Side-chain replacements in an antibody Fv against a tRNA-binding protein

The target was a tRNA-binding protein from Flavobacteriales: MLDNSLLNELDIRIGTIISVNKFPEARNPSYKLKINFGKYGILKSSAQITKLYKLENLINKQIIAVINIGSRKIANYNSECLILGAVDKESVFLLKPQEKALNGERVF

The starting Fv, numbered sequentially along each chain, was: VH: QVQLQQPGSELVRPGASVKLSCKASGYPFTHYNTHWVKQRPGQGLEWIGNIDRDNGKANYNEKFKRKATLTVDTSSNTAYMELSSLTSEDSAVYFCTVWLARYWGQGTSVTVSS VL: DVVMTQTPLSLPVSLGDQASISCRSSQSLVFLLGLNFLHWYLQKPGQSPKLLIYKASDRASGVPDRFSGSGSGTDFTLKISRVEAEDLGVYFCSQVLALPYTFGGGTKLEIK

Predicted structure:
């Protein structure tokens, strides 16, 4: 039986996007993001979400991210969390809670 | 700055038990589980088990289910592993590690000696 | 359990040589948008493992750029472009995707 230990090891939280900037230095089309996770802090992320999402439409949107897999330097930006999304060919569809949740709430 | 403090050594008699500690600092303790790893001299690393940071539920490698008991004290940011019914096979260095095995304690050398 | 096979077991080198260590897993280590849950460590005698590379290719803080990791899925490589004396010791790979965590058997990097 597959146990849930991998999901438990990944620290998956709800956050709110508070900053979005263009990231021309990135190898693939991407945005630079800052995300508020409540008491778990504000974390930076780089995400390849430019195809479906315009900059102005992302501010204050909730997302789901993994926050404990370490930083990755992408060009000149340290990505500190992995924003989760469904992938269909070249498109990334962001995940969000169906109802507004508190920043930092844990996802199982 | 993540730090995991472990005692340096423990000398114990066969048949006894020992409780090893791993005290964490420099990170939000409530965000990742503590794992324990065994290394005998000149040998590889073996995963013993982990323990959930909040509810204290543990998962064990089948090899260690009758040997190790994992607990956590969230008020002191300390994880514990008790090794029971000690034999010479239990003489080893025991590490704690966190954050998907990215940070390691310095290890506790356990010597089981008559 | 995921089996980790590491080669070679011993790697004698001269200082300044390039060194290459291979790690193969019995299952793919890819999860979440192409991330590989494989790490590389250096362990010196009497010390704990020190993280060199995480997620197959990302250097840990303070690790010199002569260390690089590559590979995906089941086949992974650690390279040292110019071996220095402080690089000597035992190198391990580890998968952290599935419990139990499992480790390669180690590669001893030593002066020939």
């Amino acid at each position: 039986m597959l146990d849930n230990s991998l999901l438990n090891e990944l620290d998956i939280r709800i956050g709110t996007i508070i900053s979005v900037n263009k990231f021309p230095e990135a190898r693939n089309p991407s945005y630079k993001l800052k995300i508020n996770f409540g008491k778990y802090g504000i974390l930076k992320s780089s995400a390849q979400i430019t195809k479906l999402y315009k900059l102005e439409n992302l501010i204050n949107k909730q997302i789901i991210a993994v926050i404990n897999i370490g930083s990755r330097k992408i060009a000149n930006y340290n990505s500190e969390c992995l924003i989760l999304g469904a992938v269909d060919k070249e498109s990334v569809f962001l995940l969000k809670p169906q109802e507004k949740a508190l920043n930092g709430e844990r996802v199982f | 700055q993540v730090q995991l403090q472990q005692p340096g050594s423990e000398l114990v008699r066969p048949g006894a038990s020992v409780k090893l500690s791993c005290k964490a600092s420099g990170y939000p303790f409530t965000h990742y589980n503590t794992h324990w790893v065994k290394q005998r001299p000149g040998q590889g690393l073996e995963w013993i088990g982990n323990i959930d940071r909040d509810n204290g539920k543990a998962n064990y490698n089948e090899k260690f289910k009758r040997k190790a008991t994992l607990t956590v004290d969230t008020s002191s940011n300390t994880a514990y592993m008790e090794l029971s019914s000690l034999t010479s096979e239990d003489s080893a260095v025991y590490f704690c590690t966190v954050w998907l095995a990215r940070y390691w304690g310095q290890g506790t050398s356990v010597t089981v000696s008559s | 359990d995921v089996v980790m096979t590491q080669t070679p077991l011993s790697l004698p080198v001269s200082l300044g040589d390039q060194a290459s260590i291979s790690c193969r897993s019995s299952q793919s280590l890819v999860f979440l948008l192409g991330l590989n849950f494989l790490h590389w460590y250096l362990q010196k005698p009497g010390q704990s493992p020190k993280l060199l590379i995480y997620k197959a290719s990302d250097r840990a803080s303070g690790v010199p750029d002569r260390f690089s990791g590559s590979g995906s899925g089941t086949d992974f490589t650690l390279k040292i472009s110019r071996v220095e004396a402080e690089d000597l010791g035992v190198y391990f790979c580890s998968q952290v995707l599935a419990l139990p965590y499992t480790f390669g058997g180690g590669t001893k990097l030593e002066i020939k």

All structures and binding outcomes here were predicted, and none was measured.

The first design put tyrosine in place of heavy-chain Leu100, which lay against target Glu9, and glutamate in place of light-chain Asp58, which grazed target Ser71 and Arg72. The calculation ranked it level with the starting Fv. No reliable pose emerged, and the starting Fv remained the template, the best design so far.

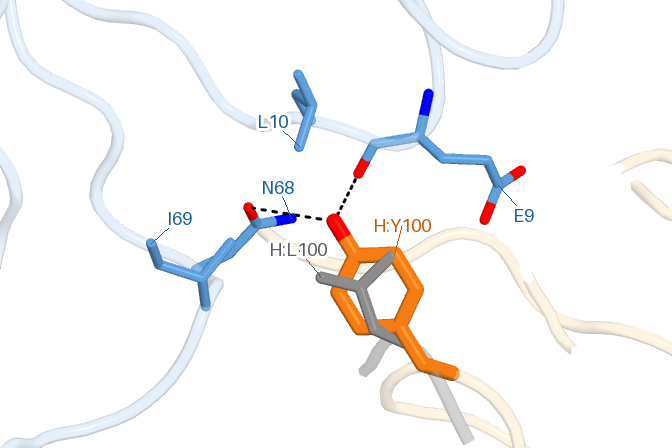
Heavy-chain Leu100 (gray) and its tyrosine replacement (orange) are shown with target Glu9, Leu10, Asn68 and Ile69 (blue). In every panel, a dashed line is a polar contact in that particular model; the text follows the consensus of the predictions, so the two can differ.

Next, arginine replaced both heavy-chain Asn33, which hydrogen-bonded to target Asn8 and Glu9, and light-chain Leu32, which brushed target Leu10, Leu82 and Leu84. The pair was disfavored. The pose was uncertain, and either replacement could have been responsible.

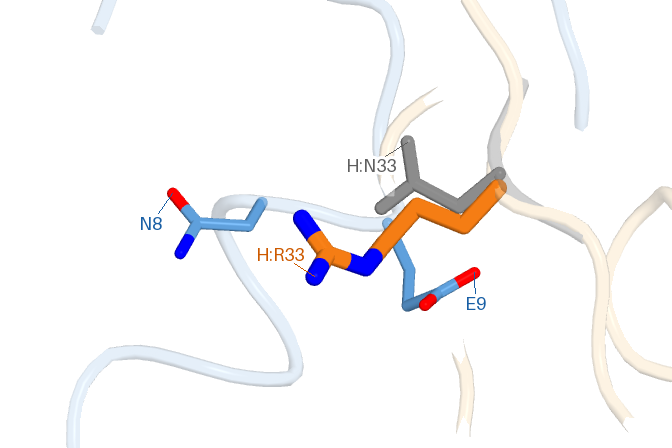
Arginine replaces heavy-chain Asn33 near target Asn8 and Glu9.

Asparagine was tried in place of heavy-chain Trp99, which rested on target Asn68 and hydrogen-bonded to its backbone. The calculation favored this design, and it became the template. Asn99 scarcely reached Asn68, while heavy-chain Arg53 now lay against target Arg106. Removing the bulky ring may have let the Fv settle differently.

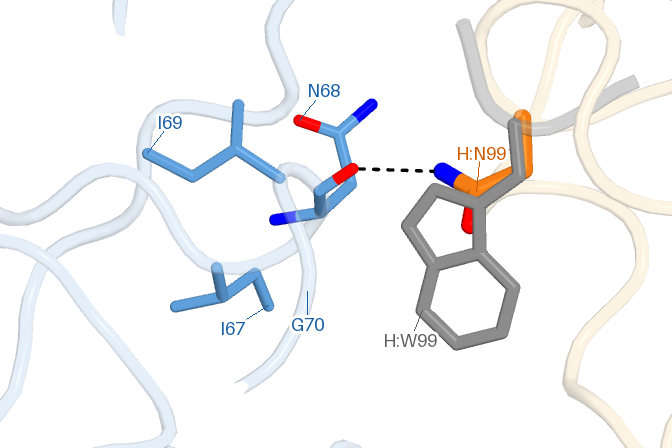
Asparagine replaces heavy-chain Trp99 near target residues Ile67 to Gly70.

Tyrosine in place of heavy-chain Leu100, beside target Glu9, was then combined with glycine in place of light-chain Tyr101, which lightly touched the same glutamate. This combination was disfavored. With no dependable pose, the two effects could not be separated.

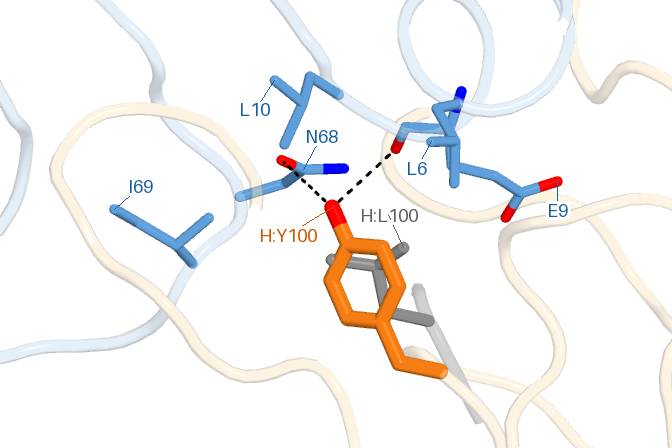
Tyrosine replaces heavy-chain Leu100 near target Leu6, Glu9, Leu10, Asn68 and Ile69.

Heavy-chain Asp54, which formed a salt bridge with target Arg106, was lengthened to glutamate. The calculation showed no preference. Glu54 bridged both Arg13 and Arg106 of the target, while heavy-chain Arg53 lost its packing on Arg106. An extra ion pair evidently did not guarantee a gain.

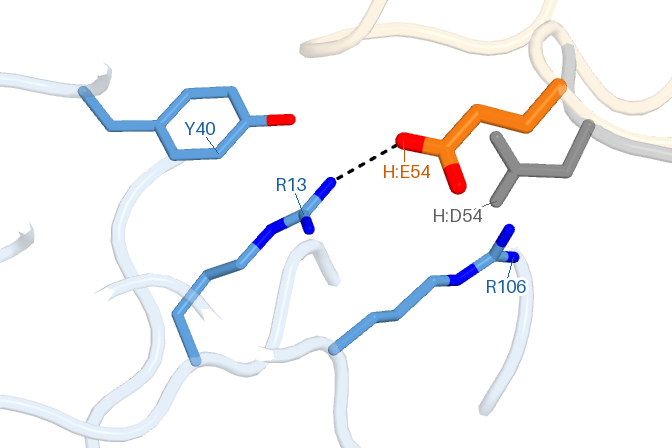
Glutamate replaces heavy-chain Asp54 near target Arg13, Tyr40 and Arg106.

Another design had glutamine in place of heavy-chain Asp52, which hydrogen-bonded to target Asn8 and paired with target Arg106. It was strongly favored and became the template. Gln52 gave up the salt bridge but kept the hydrogen bond and also packed against Asn8. Heavy-chain Phe29 settled onto target Tyr40, Ile67 and Asn68, while heavy-chain Arg53 released target Asn8 and Asp11. The longer, neutral amide probably allowed the neighboring loops to seat better.

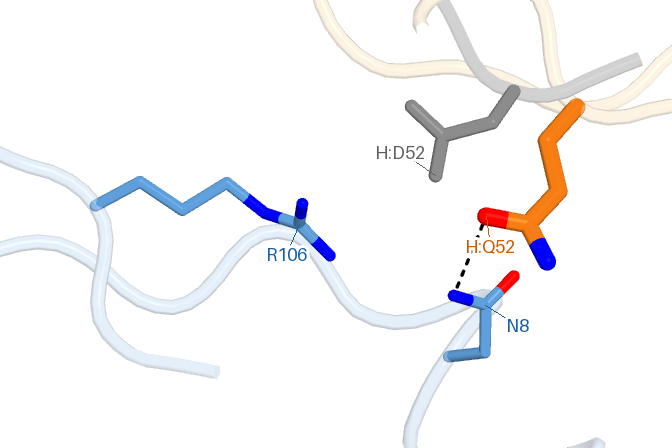
Glutamine replaces heavy-chain Asp52 near target Asn8 and Arg106.

Heavy-chain His31, now hydrogen-bonded to target Arg106 and the backbone of target Asn8, was exchanged for arginine. The result was neither favored nor disfavored. Arg31 formed a salt bridge with target Asp11 and a hydrogen bond to the backbone of target Ile67, but heavy-chain Phe29 lost its packing. These changes may have canceled out.

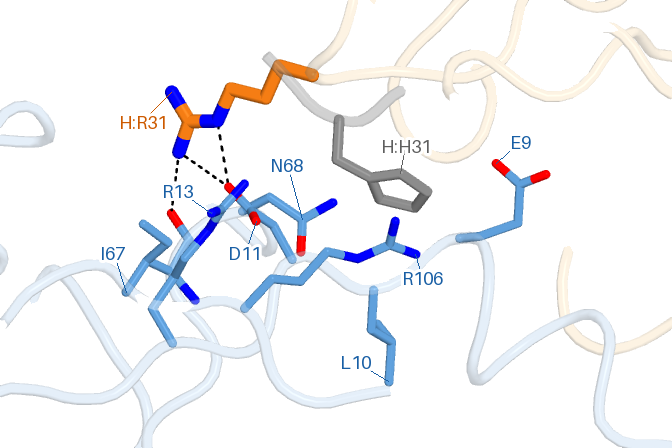
Arginine replaces heavy-chain His31 near target Asp11, Ile67 and Arg106.

Glycine was put in place of light-chain Asp58, which in this template lay against target Arg72 in a salt bridge. The calculation disfavored it. Glycine made no lasting contact, suggesting that the lost charge pairing had been useful.

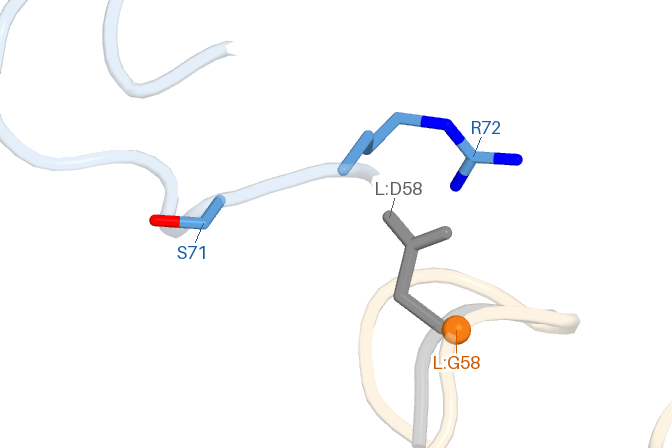
Glycine replaces light-chain Asp58 near target Ser71 and Arg72.

Light-chain Phe37, which packed against target Leu6, was changed to isoleucine. This replacement was strongly disfavored. Ile37 no longer held Leu6, and heavy-chain Phe29 and Asn99 lost contacts with the target, although a few formed elsewhere. A shorter, branched side chain apparently could not substitute for the flat ring.

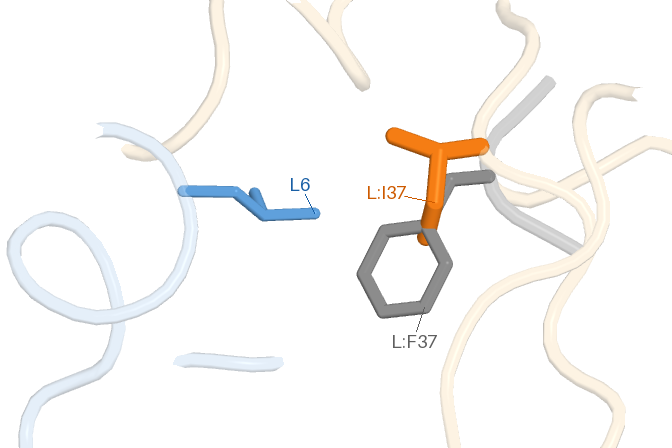
Isoleucine replaces light-chain Phe37 near target Leu6.

Isoleucine was also tried in place of light-chain Leu32, which now rested on target Leu10. The ranking hardly moved. Ile32 only skimmed target Leu10 and Leu84, so close packing here seemed dispensable.

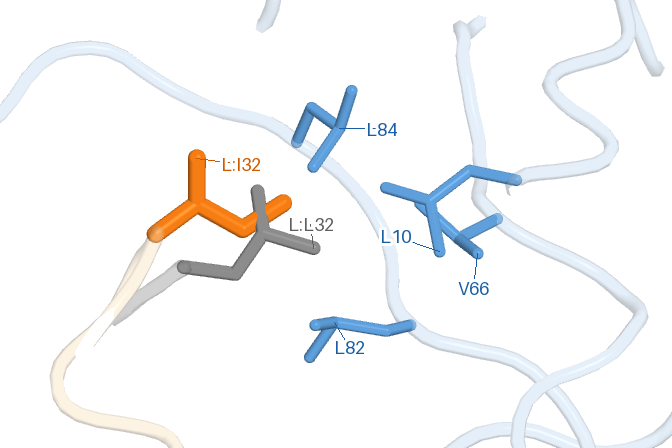
Isoleucine replaces light-chain Leu32 near target Leu10, Val66, Leu82 and Leu84.

Light-chain Phe37, the partner of target Leu6, was next changed to tyrosine. The calculation strongly disfavored this design. Tyr37 still packed on Leu6, but heavy-chain Phe29 came away from the target. The contacts did not fully explain so large a penalty. Together with the isoleucine result, it suggested a closely fitted nonpolar site with no room for a hydroxyl.

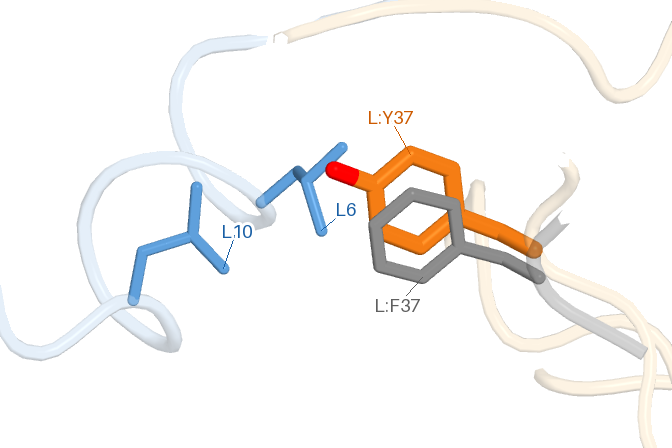
Tyrosine replaces light-chain Phe37 near target Leu6 and Leu10.

A further design had isoleucine in place of heavy-chain Phe29, whose ring covered target Tyr40, Ile67 and Asn68. It was disfavored. Ile29 made no steady contact, and heavy-chain His31 lost its hold on target Asn8 and Arg106, while heavy-chain Arg53 returned to target Asn8 and Asp11. The ring probably helped sustain the arrangement that had appeared with Gln52.

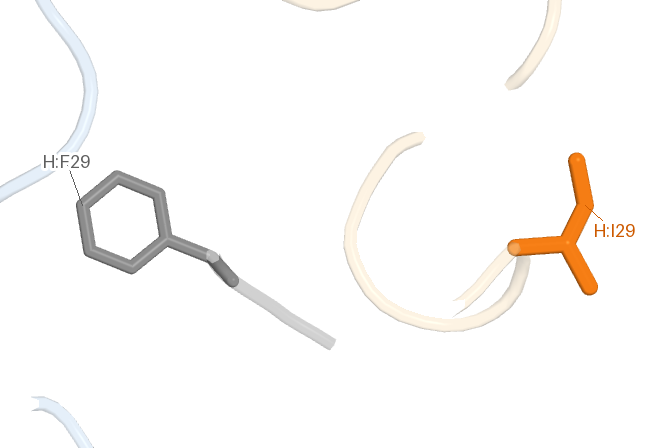
Isoleucine replaces heavy-chain Phe29, with the old binder overlaid on the new pose and no target residue close enough to draw.

Light-chain Ala98, which had no persistent contact with the target, was replaced by glutamine. The calculation was indifferent. Gln98 just reached target Ser5, while light-chain Leu32 and Leu97 lost their packing on the target. This peripheral position seemed to offer little.

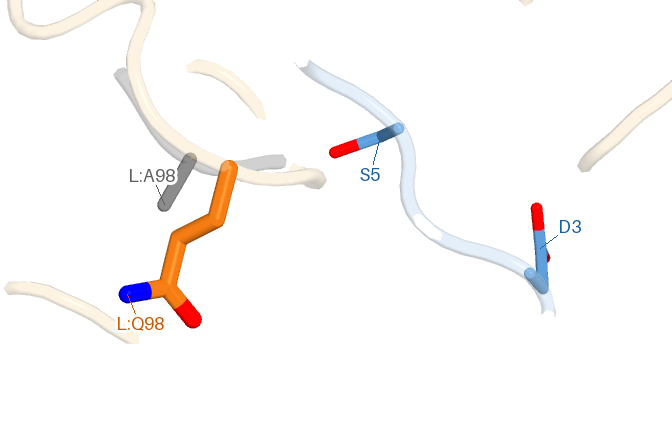
Glutamine replaces light-chain Ala98 near target Asp3 and Ser5.

Tyrosine was placed at heavy-chain His35, which both packed against and hydrogen-bonded to target Glu9. This design was heavily disfavored. Tyr35 kept a hydrogen bond but lost the packing. The longer ring probably fitted poorly among the small polar residues surrounding the carboxylate.

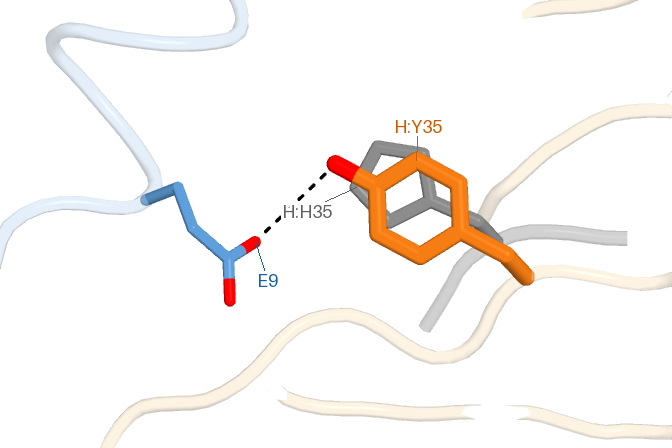
Tyrosine replaces heavy-chain His35 near target Glu9.

Light-chain Leu33, which leaned on target Leu82, was shortened to alanine. The calculation favored neither version. Alanine still touched Leu82, so the rest of the leucine side chain apparently added little.

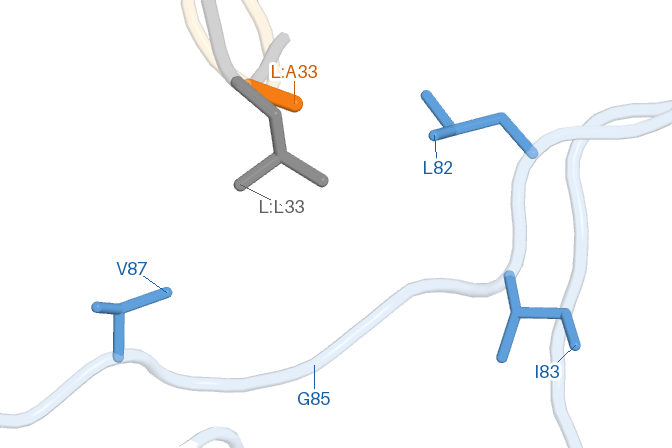
Alanine replaces light-chain Leu33 near target Leu82, Ile83, Gly85 and Val87.

Arginine was then put in place of the same light-chain Leu33, beside target Leu82. Again the ranking was essentially unchanged. Arg33 lay against target Val87 instead, and nearby light-chain contacts were traded for others. Tolerance of both a small and a long charged residue suggested a partly exposed position.

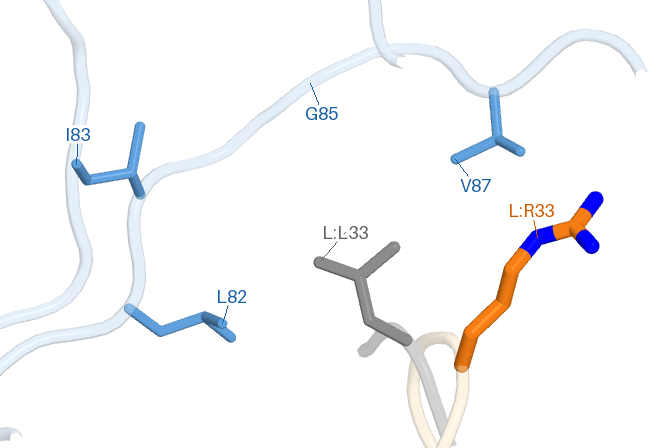
Arginine replaces light-chain Leu33 near target Leu82, Ile83, Gly85 and Val87.

That arginine, in place of light-chain Leu33 on target Leu82, was also combined with glutamate in place of light-chain Ser57, which grazed target Arg72. The calculation favored the pair, and both were kept. Arg33 hydrogen-bonded to the backbone of target Ile83. Glu57 packed against Arg72 and formed a second salt bridge to it, alongside light-chain Asp58, while light-chain Lys55 gained a backbone hydrogen bond there. Since Arg33 alone had made no difference, Glu57 was the likelier source of the gain, though it was never tested alone.

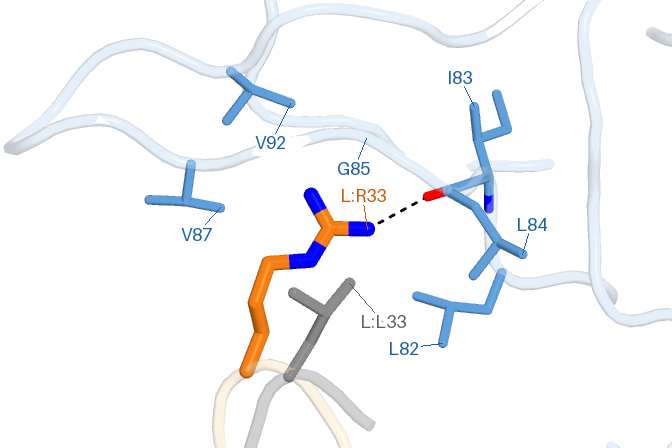
Arginine replaces light-chain Leu33 near target residues Leu82 to Gly85, Val87 and Val92.

This design was the best overall, carrying heavy-chain Gln52 and Asn99 and light-chain Arg33 and Glu57. It was strongly favored over the starting Fv, although its interface was predicted with only moderate confidence.

Its sequence was: VH: QVQLQQPGSELVRPGASVKLSCKASGYPFTHYNTHWVKQRPGQGLEWIGNIQRDNGKANYNEKFKRKATLTVDTSSNTAYMELSSLTSEDSAVYFCTVNLARYWGQGTSVTVSS VL: DVVMTQTPLSLPVSLGDQASISCRSSQSLVFLRGLNFLHWYLQKPGQSPKLLIYKAEDRASGVPDRFSGSGSGTDFTLKISRVEAEDLGVYFCSQVLALPYTFGGGTKLEIK

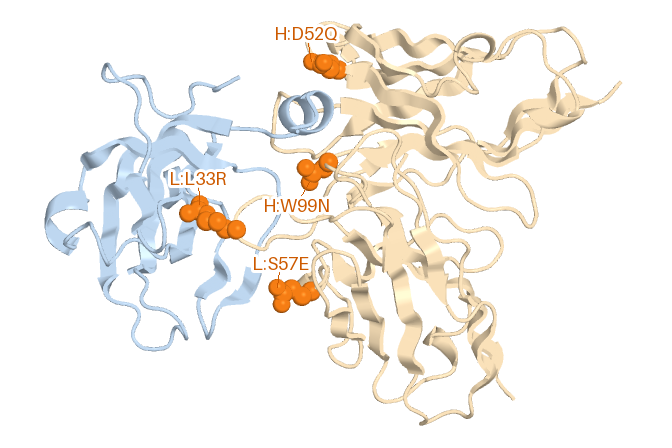
The final complex is shown with the target in pale blue, the binder in pale orange and the replaced side chains as orange spheres.

The predictions favored a binder that gripped the target's N-terminal helix. Target Glu9 was best served by compact hydrogen-bonding residues, heavy-chain Asn33, His35 and Asn50, and target Asn8 by a neutral glutamine at heavy-chain 52. Target Leu6 called for phenylalanine at light-chain 37, supported by light-chain Phe31 and Leu97. Near target Ile67 and Asn68, the calculation preferred phenylalanine at heavy-chain 29 and a small amide over tryptophan at heavy-chain 99. At target Arg72, it favored acidic residues at light-chain 58 and probably 57.

The changes to avoid, by the same predictions, were tyrosine at heavy-chain 35, isoleucine or tyrosine at light-chain 37, isoleucine at heavy-chain 29 and glycine at light-chain 58. Light-chain positions 32, 33 and 98 tolerated the single replacements tried, and extra salt bridges to target Asp11 or Arg13 brought no predicted benefit.